# Reshaping a minibinder for a CheW-like domain

The surface we set out to examine was long and made mostly of strands: an extended stretch near the target's N-terminus, together with a segment near its C-terminus. The target was a CheW-like domain-containing protein from unclassified Acidobacteriota, and its partner was a 64-residue minibinder.

Target sequence: MDEETVLSTATSVIEDVNILQVVTAERIVSRLTSTHKRGKPEGHIVAVGSDFHNLRVLGHELKVTLRHKLLSDSETFEHLRNRVATDKDSGKIAVIQDGVAICSLVERIETDLPGVEPRQHIFRVPNFGKFSLAEVFAEHGRRVLTMIRLELGSPHVADITVAESSTNGKPMPPTP

Starting binder: DILTFKRAVAEAIVVERPDPDRVYTARIRVYPDDDGRLVREVEERGAPDFDILDYARRLPFRIR

Computed backbone of the complex, before any changes:
């Protein structure tokens, strides 16, 4: 039966990024697309089109491989949460509590920058800050994708986010 | 300046089909003007069953 559908796409694009001469990128894209059909408990939210282009930290290229299928293959928050909770081999990229999951689209980072673990999305640059790449915040019916989160200082002095988008997929639906 | 960039834009596209014969579409764009203030533009076609201005105000877009 043909039924009400809400489709939304949220895209954030930033070009020629420069943070304090430490972080540069030609382009960073955060894109989330939600499709929500009537009768479904929540919209299906995917991140296809999100990427880093020529990302560098302290002049070192970071070749970031993103696992877009993490979201594409997870139709609901519960499916995503369960997949993240059982993904022991990529291990330390998830926090799950109280109806919230925090994870990352990063599958692998290839770089000669010291201190970067290839299978982790979080790394520190001494005397500068802590990076989190392609972080996904998830709750029922909602995703937030932050391509770079940077915590400056020790102790924490400031936060910078670059290329962030979010969607819950809906205006309020019409009454059933 | 801590962060500089050449261009930044956030965009939302909403497509709603409230019944079989009607399609509502909206495009919302957010970007900084010359003074760094955020400009919100809404382009729409059709008649929504909701308050598009309220929807646009509540979209959680961030740009630096």
């Amino acid at each position: 039966m043909d039924e009400e559908t809400v489709l939304s796409t949220a895209t954030s694009v930033i070009e020629d990024v420069n943070i304090l001469q430490v972080v540069t990128a030609e382009r960073i894209v955060s894109r989330l697309t939600s499709t929500h059909k009537r009768g479904k408990p929540e919209g299906h939210i995917v991140a296809v089109g999100s990427d880093f282009h020529n990302l560098r930290v302290l002049g070192h290229e970071l070749k970031v491989t993103l696992r877009h299928k993490l979201l594409s293959d997870s139709e609901t928050f519960e499916h995503l949460r369960n997949r993240v909770a059982t993904d022991k081999d990529s291990g330390k990229i998830a926090v799950i509590q109280d109806g919230v999951a925090i994870c990352s689209l990063v599958e692998r980072i290839e770089t000669d920058l010291p201190g970067v673990e290839p299978r982790q999305h979080i790394f520190r640059v001494p005397n500068f800050g802590k990076f989190s790449l392609a972080e996904v915040f998830a709750e029922h019916g909602r995703r937030v994708l932050t391509m770079i989160r940077l915590e400056l200082g020790s102790p924490h002095v400031a936060d910078i986010t670059v290329a962030e988008s979010s969607t819950n997929g809906k205006p309020m639906p019409p009454t059933p | 300046d801590i962060l500089t960039f050449k261009r930044a834009v956030a965009e939302a596209i909403v497509v709603e089909r409230p019944d079989p014969d009607r399609v509502y579409t909206a495009r919302i764009r957010v970007y900084p003007d010359d003074d760094g203030r955020l400009v919100r533009e809404v382009e729409e076609r059709g008649a929504p069953d909701f308050d598009i201005l309220d929807y646009a105000r509540r979209l959680p877009f961030r740009i630096r």

Every structure and binding effect here was computed rather than measured, and any of them could be mistaken. At each step, a script changed the running best, and the variant was compared with it.

## The binder's first strand and its helix

We began with V15T, in the binder's first strand, and the variant showed poorer predicted binding. Neither it nor the starting design could be placed reliably on the target, so contacts offered no explanation.

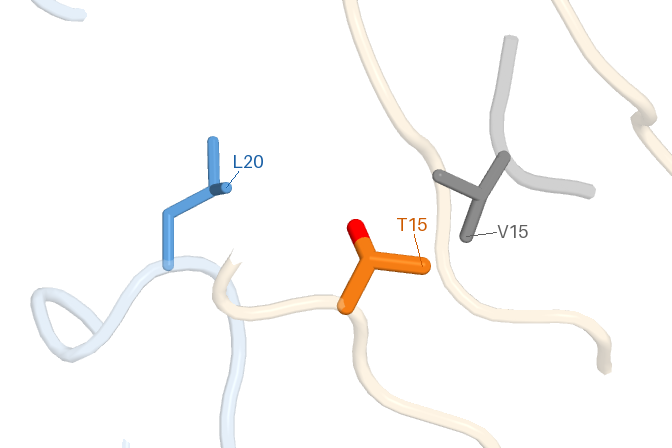
V15T near target L20, with the old binder laid onto the new pose, the old side chain in gray, the new one in orange and the target in blue. Dashes in these pictures mark polar contacts in a single prediction; the discussion ignores those that don't recur across predictions.

Next came Y55F, in the helix, and against the running best this variant bound more weakly in the model. The ring lost its hydroxyl, but there was still no dependable complex in which to interpret that.

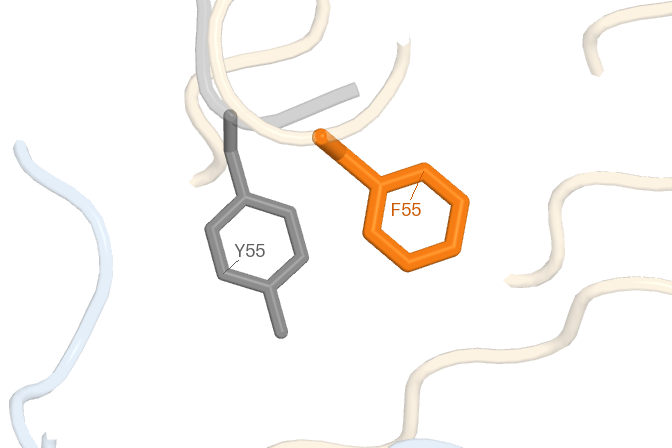
Y55F, with the old binder laid onto the new pose and no target residue close enough to draw.

Given F5I and R17I together, both in the first strand, predicted binding dropped. Trading a ring and a positive charge for branched hydrocarbons left the binder's placement uncertain.

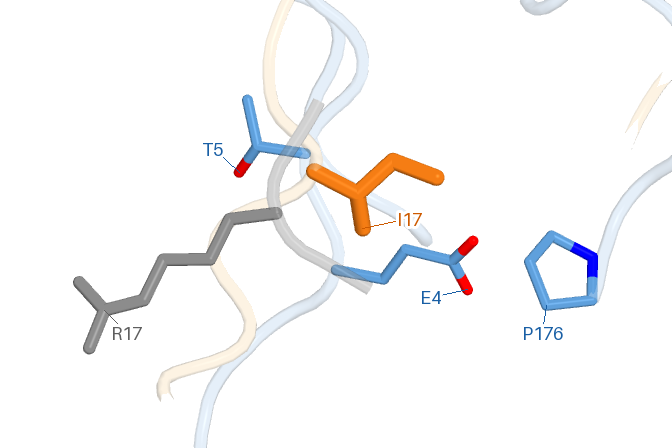
R17I near target E4, T5 and P176, with the old binder laid onto the new pose.

In the next step, E16W, on the same strand, rendered the binder less sticky in the prediction. An acid became a large aromatic, no clear binding mode emerged, and the starting design remained the running best.

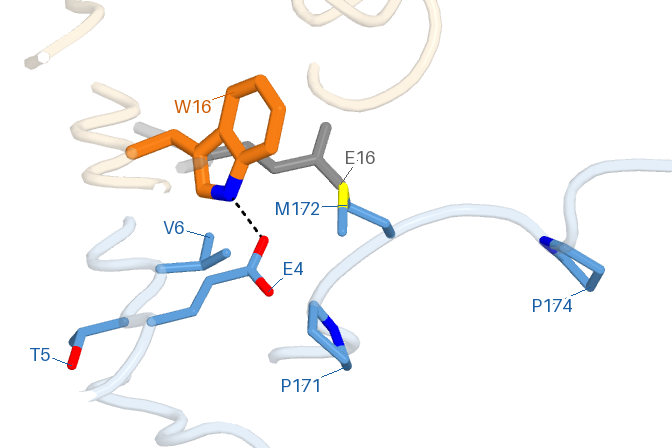
E16W with target E4, T5, V6, P171, M172 and P174.

The variant with R58D and P60L, both in the helix, showed far better predicted binding. A well-defined complex appeared: binder D58 rested against target N168, while binder L60 lay against target S166 and shared a backbone hydrogen bond with it. Proline has no backbone NH and restricts the chain's shape, so removing it plausibly allowed this pairing, although the charge reversal could also have contributed. Both changes were carried forward.

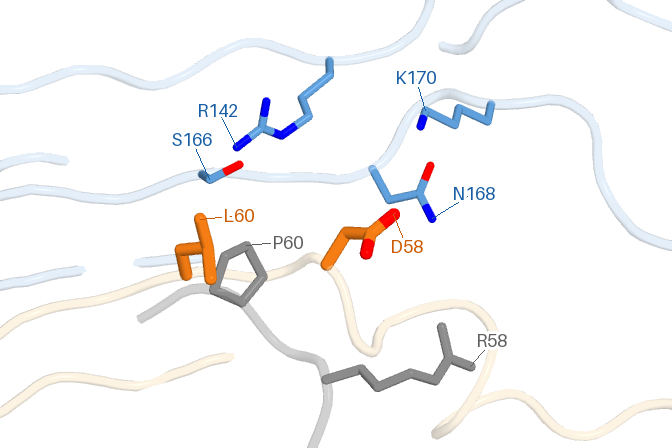
P60L and R58D with target R142, S166, N168 and K170.

## The paired strands and their surroundings

So, V15T again, versus this new running best: the variant was predicted to bind far more weakly. Binder V15 had paired its backbone with target L7, whereas the variant had no settled position. Threonine can make the same backbone bond, so its added polarity may have been the problem.

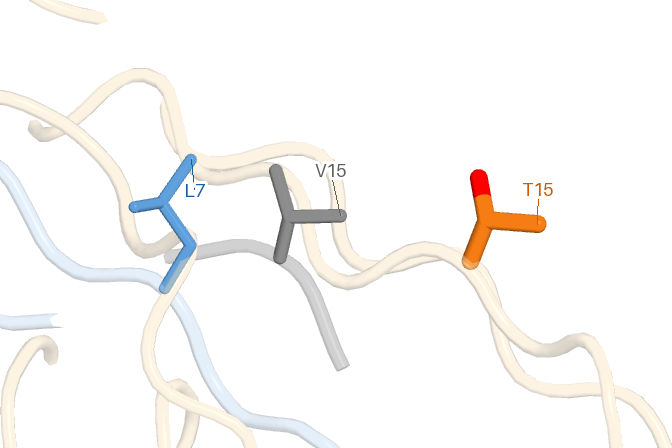
V15T beside target L7, with the variant laid onto the earlier pose.

Computed binding, given I2L in the opening loop and I13L in the first strand, dropped steeply. Binder I2 had touched target L20 and I160 and bonded to the L20 backbone, while binder I13 had paired with target T9. With the leucines, the complex became uncertain. Isoleucine's branch near the backbone favors extended chains, which may have mattered at either site.

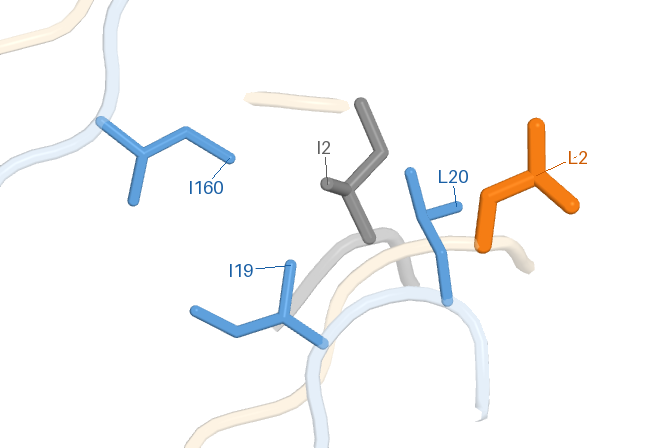
I2L with target I19, L20 and I160.

Together, F5Y and Y55H made the modelled binder far less sticky. Binder F5 had leaned on target I14. Binder Y55 had hydrogen bonds with target H36, N168 and K170, and lay against M172 and P173. No reliable placement survived. Both rings became more polar, perhaps a poor match for their nonpolar neighbors, but their effects could not be separated.

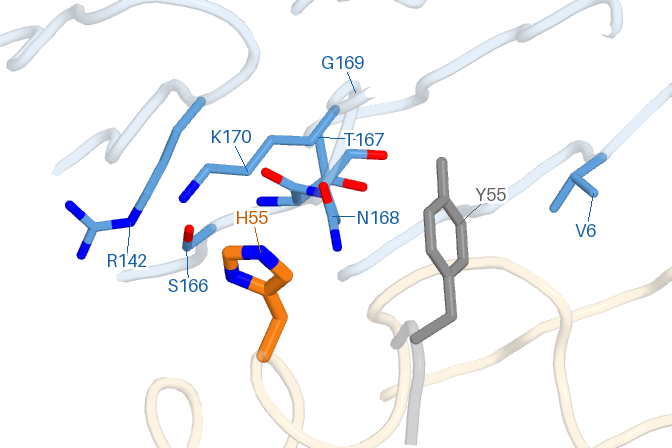
Y55H near target V6, R142 and S166 through K170, with the variant laid onto the earlier pose.

The F5K and R62H variant showed far poorer predicted binding, and again lacked a clear position. Lysine put a charge where the binder's ring had met target I14. In the helix, binder R62 had made backbone hydrogen bonds with target S12 and E164, plus a salt bridge to E164 that a shorter, mostly neutral histidine would struggle to keep. Either change could have been responsible.

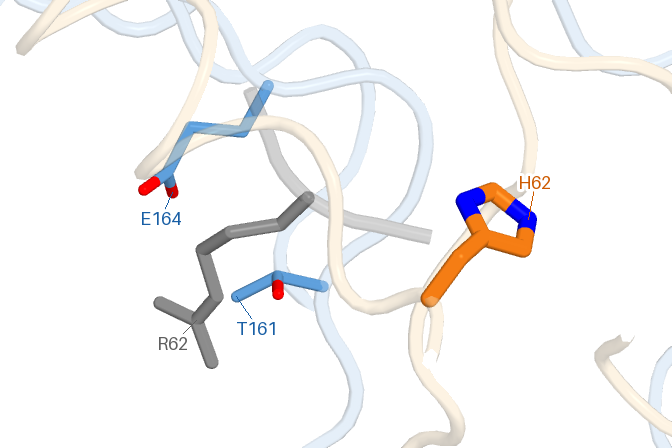
R62H near target T161 and E164, with the variant laid onto the earlier pose.

Then came E44Y, in the third strand, and this variant was expected to bind far more weakly than the running best. Binder E44 had no consistent contact with the target, so the contacts did not explain why the complex became uncertain.

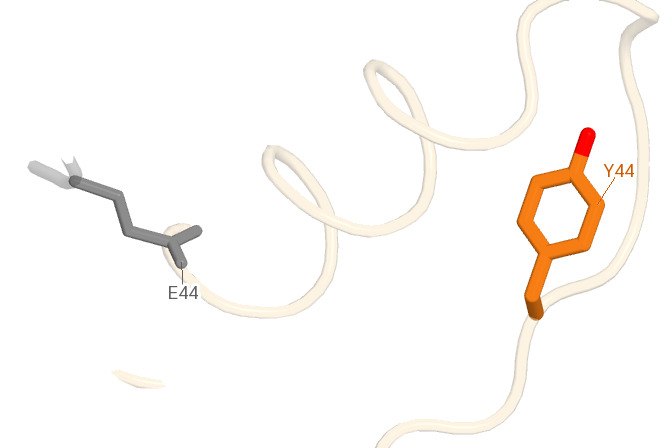
E44Y, with the variant laid onto the earlier pose and no target residue close enough to draw.

With I13T alone, predicted binding fell sharply. Binder I13 had paired with the backbone of target T9, and the variant could not be placed with confidence. Threonine kept the branching but added a hydroxyl, suggesting that nonpolar character mattered here, as at binder position 15.

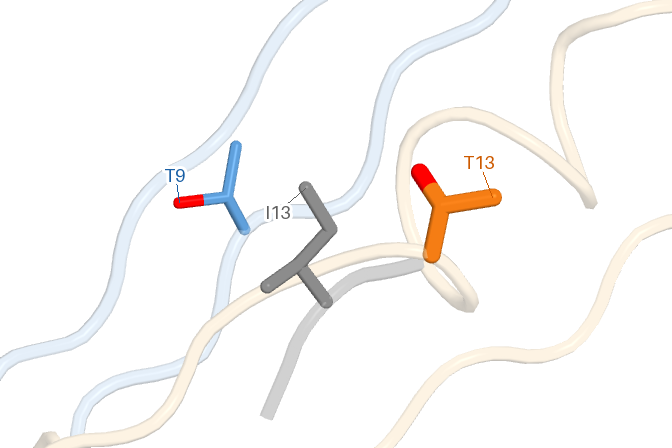
I13T beside target T9, with the variant laid onto the earlier pose.

L3S, early in the first strand, left the binder far less sticky in the model. Binder L3 had nestled against target V162, and the variant found no dependable fit. A small, polar serine was probably a poor cover for that hydrophobic side chain.

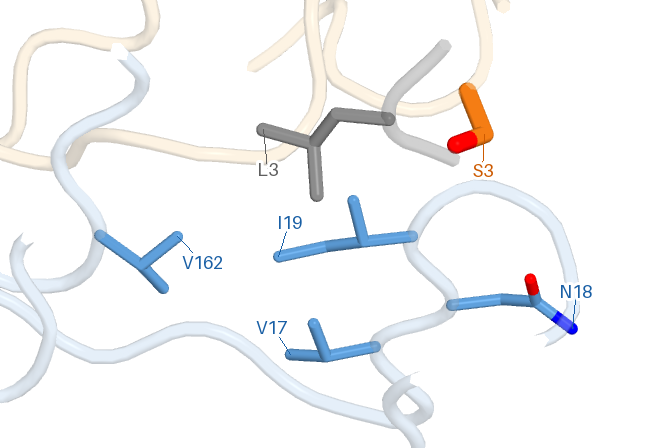
L3S near target V17, N18, I19 and V162, with the variant laid onto the earlier pose.

## Acidic residues along the target's N-terminal stretch

E16W came up again, now alongside D58 and L60, and the variant showed far better predicted binding. Binder E16 had touched target V6 and E4, bringing two negative charges together. W16 kept both contacts, hydrogen-bonded to target E4 and reached target P173. Relief of repulsion and a broader nonpolar surface probably both helped.

The helix contacts shifted too. Binder D54 gained a salt bridge to target K170, binder D58 met that same lysine, and binder Y55 met target V6 while losing its bond to target H36. Binder D49 no longer sat near the like charge of target E4, and binder F50 left target M172. E16W was carried forward. It had hurt the starting design, so its benefit apparently depended on the helix changes being in place.

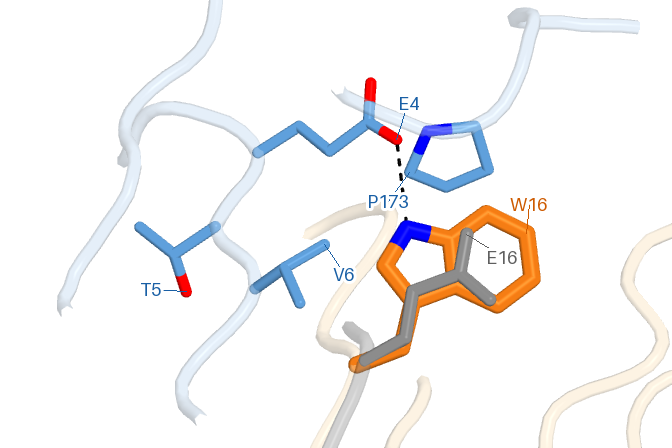
E16W with target E4, T5, V6 and P173.

So, R7G versus that running best: the variant bound far more weakly in the prediction. Binder R7 had lain against target E15 and paired with its backbone, but with glycine the placement became unreliable. Losing the side chain probably both removed packing and loosened the first strand.

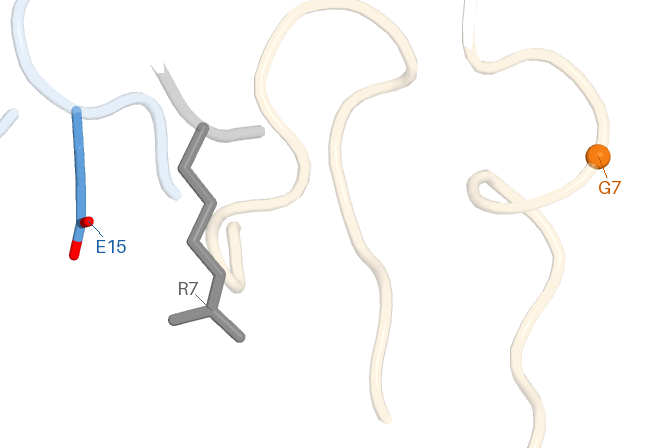
R7G beside target E15, with the variant laid onto the earlier pose.

## The helix face and the ends of the interface

Given D1H at the binder's N-terminus and Y55F in the helix, modelled binding dropped. Binder D1 had no stable partner, and H1 only grazed target L20. Binder F55 kept tyrosine's contacts with target V6 and K170, but not N168. Binder L59 and R62 also lost target N168, and binder D54 lost its salt bridge. The hydroxyl may have helped organize this patch, though this step did not isolate it.

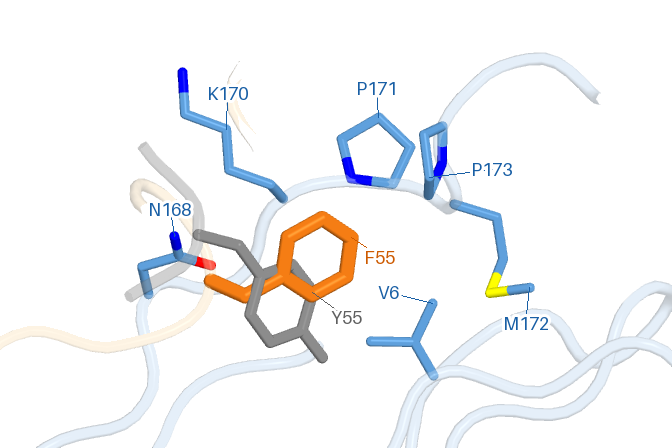
Y55F near target V6, N168 and K170 through P173, with the old binder laid onto the new pose.

Two helix changes, L59A and R62Q, rendered the binder less sticky in the calculation. Binder L59 had sat among target S8, A10, T167 and N168, whereas alanine merely brushed target A10 and S166. Binder Q62 escaped arginine's closeness to the positive target R142 and bonded to target T161, but gave up the backbone pairing with target S166 and the packing there and at N168. Binder I63 also lost target A10 and S12, and binder W16 its packing against target E4. These losses seemingly outweighed any relief of repulsion.

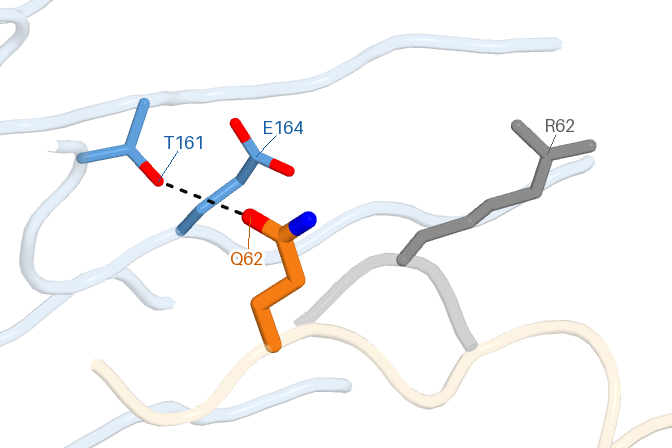
R62Q near target T161 and E164, with the old binder laid onto the new pose.

The variant with A10V in the first strand and R64K at the C-terminus showed far poorer predicted binding. Binder A10 had only skimmed target T11. Binder R64 had made backbone hydrogen bonds with target S12 and E164, plus a salt bridge to E164. The complex became uncertain even though lysine kept the charge. Arginine's broader tip may have mattered, or valine may have been too bulky.

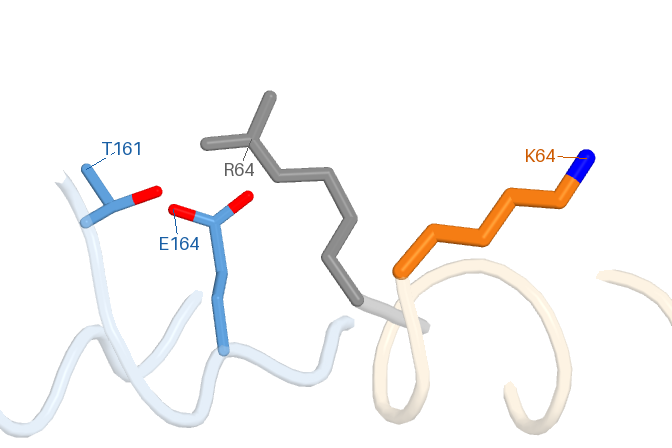
R64K near target T161 and E164, with the variant laid onto the earlier pose.

Set against the running best, the first-strand variant R17Y was predicted to bind more weakly. Tyrosine kept the backbone pairing with target T5 and added contact with target M1. Binder Y55 gained target P171 and P173, and binder R62 a salt bridge to target E164. However, binder W16 lost its packing against target E4, and binder L59 lost target T167 and N168. The new contacts were apparently worth less than the old ones.

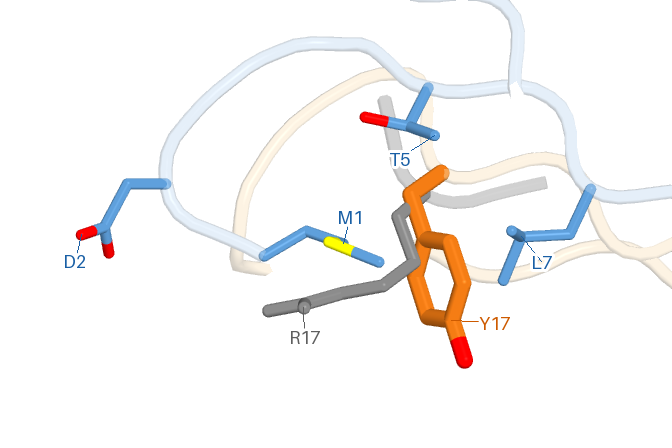
R17Y with target M1, D2, T5 and L7.

## The whole interface

The overall best design carried E16W, R58D and P60L. It had a confidently modelled interface and was predicted to bind far better than the start.

Final binder: DILTFKRAVAEAIVVWRPDPDRVYTARIRVYPDDDGRLVREVEERGAPDFDILDYARDLLFRIR

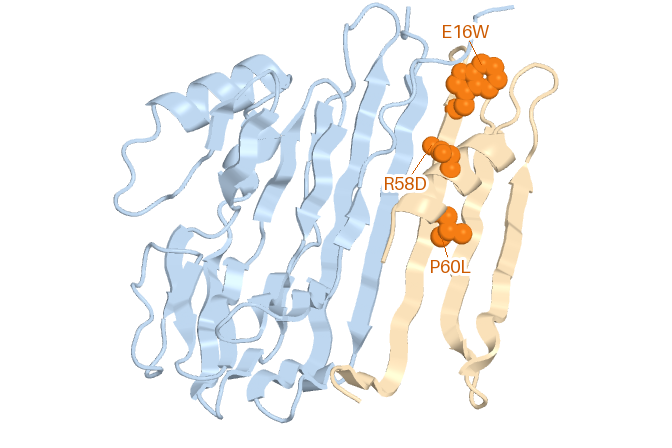
The final complex, with the target in pale blue, the binder in pale orange and side chains that differ from the start as orange spheres.

What did this target want? The predictions favored a long backbone pairing, with binder positions 2 through 17 running antiparallel to target L20 through T5. Along it, they favored nonpolar side chains at binder positions 2, 3 and 5, branched hydrocarbons at 13 and 15, and arginine at 7 and 17. Once the helix carried D58 and L60, they preferred tryptophan at 16, against target E4, V6 and P173.

On the helix side, the favored binder set D54 and D58 beside target K170, Y55 against target V6, N168 and K170, and L59 between the target's two segments. Binder R62 paired with target S166, and binder R64 formed a salt bridge with target E164. Those roles had earlier belonged to binder L60 and R62, so this end of the interface had shifted, and L60 was no longer among the contacts.

The predictions argued against polar residues or glycine at the strand positions where they were tried, and against an acid facing target E4 in the docked binder. Keeping binder I2, F5, Y55, L59, R62 and R64, and avoiding proline at 60, also looked preferable, though that evidence came mostly from paired changes.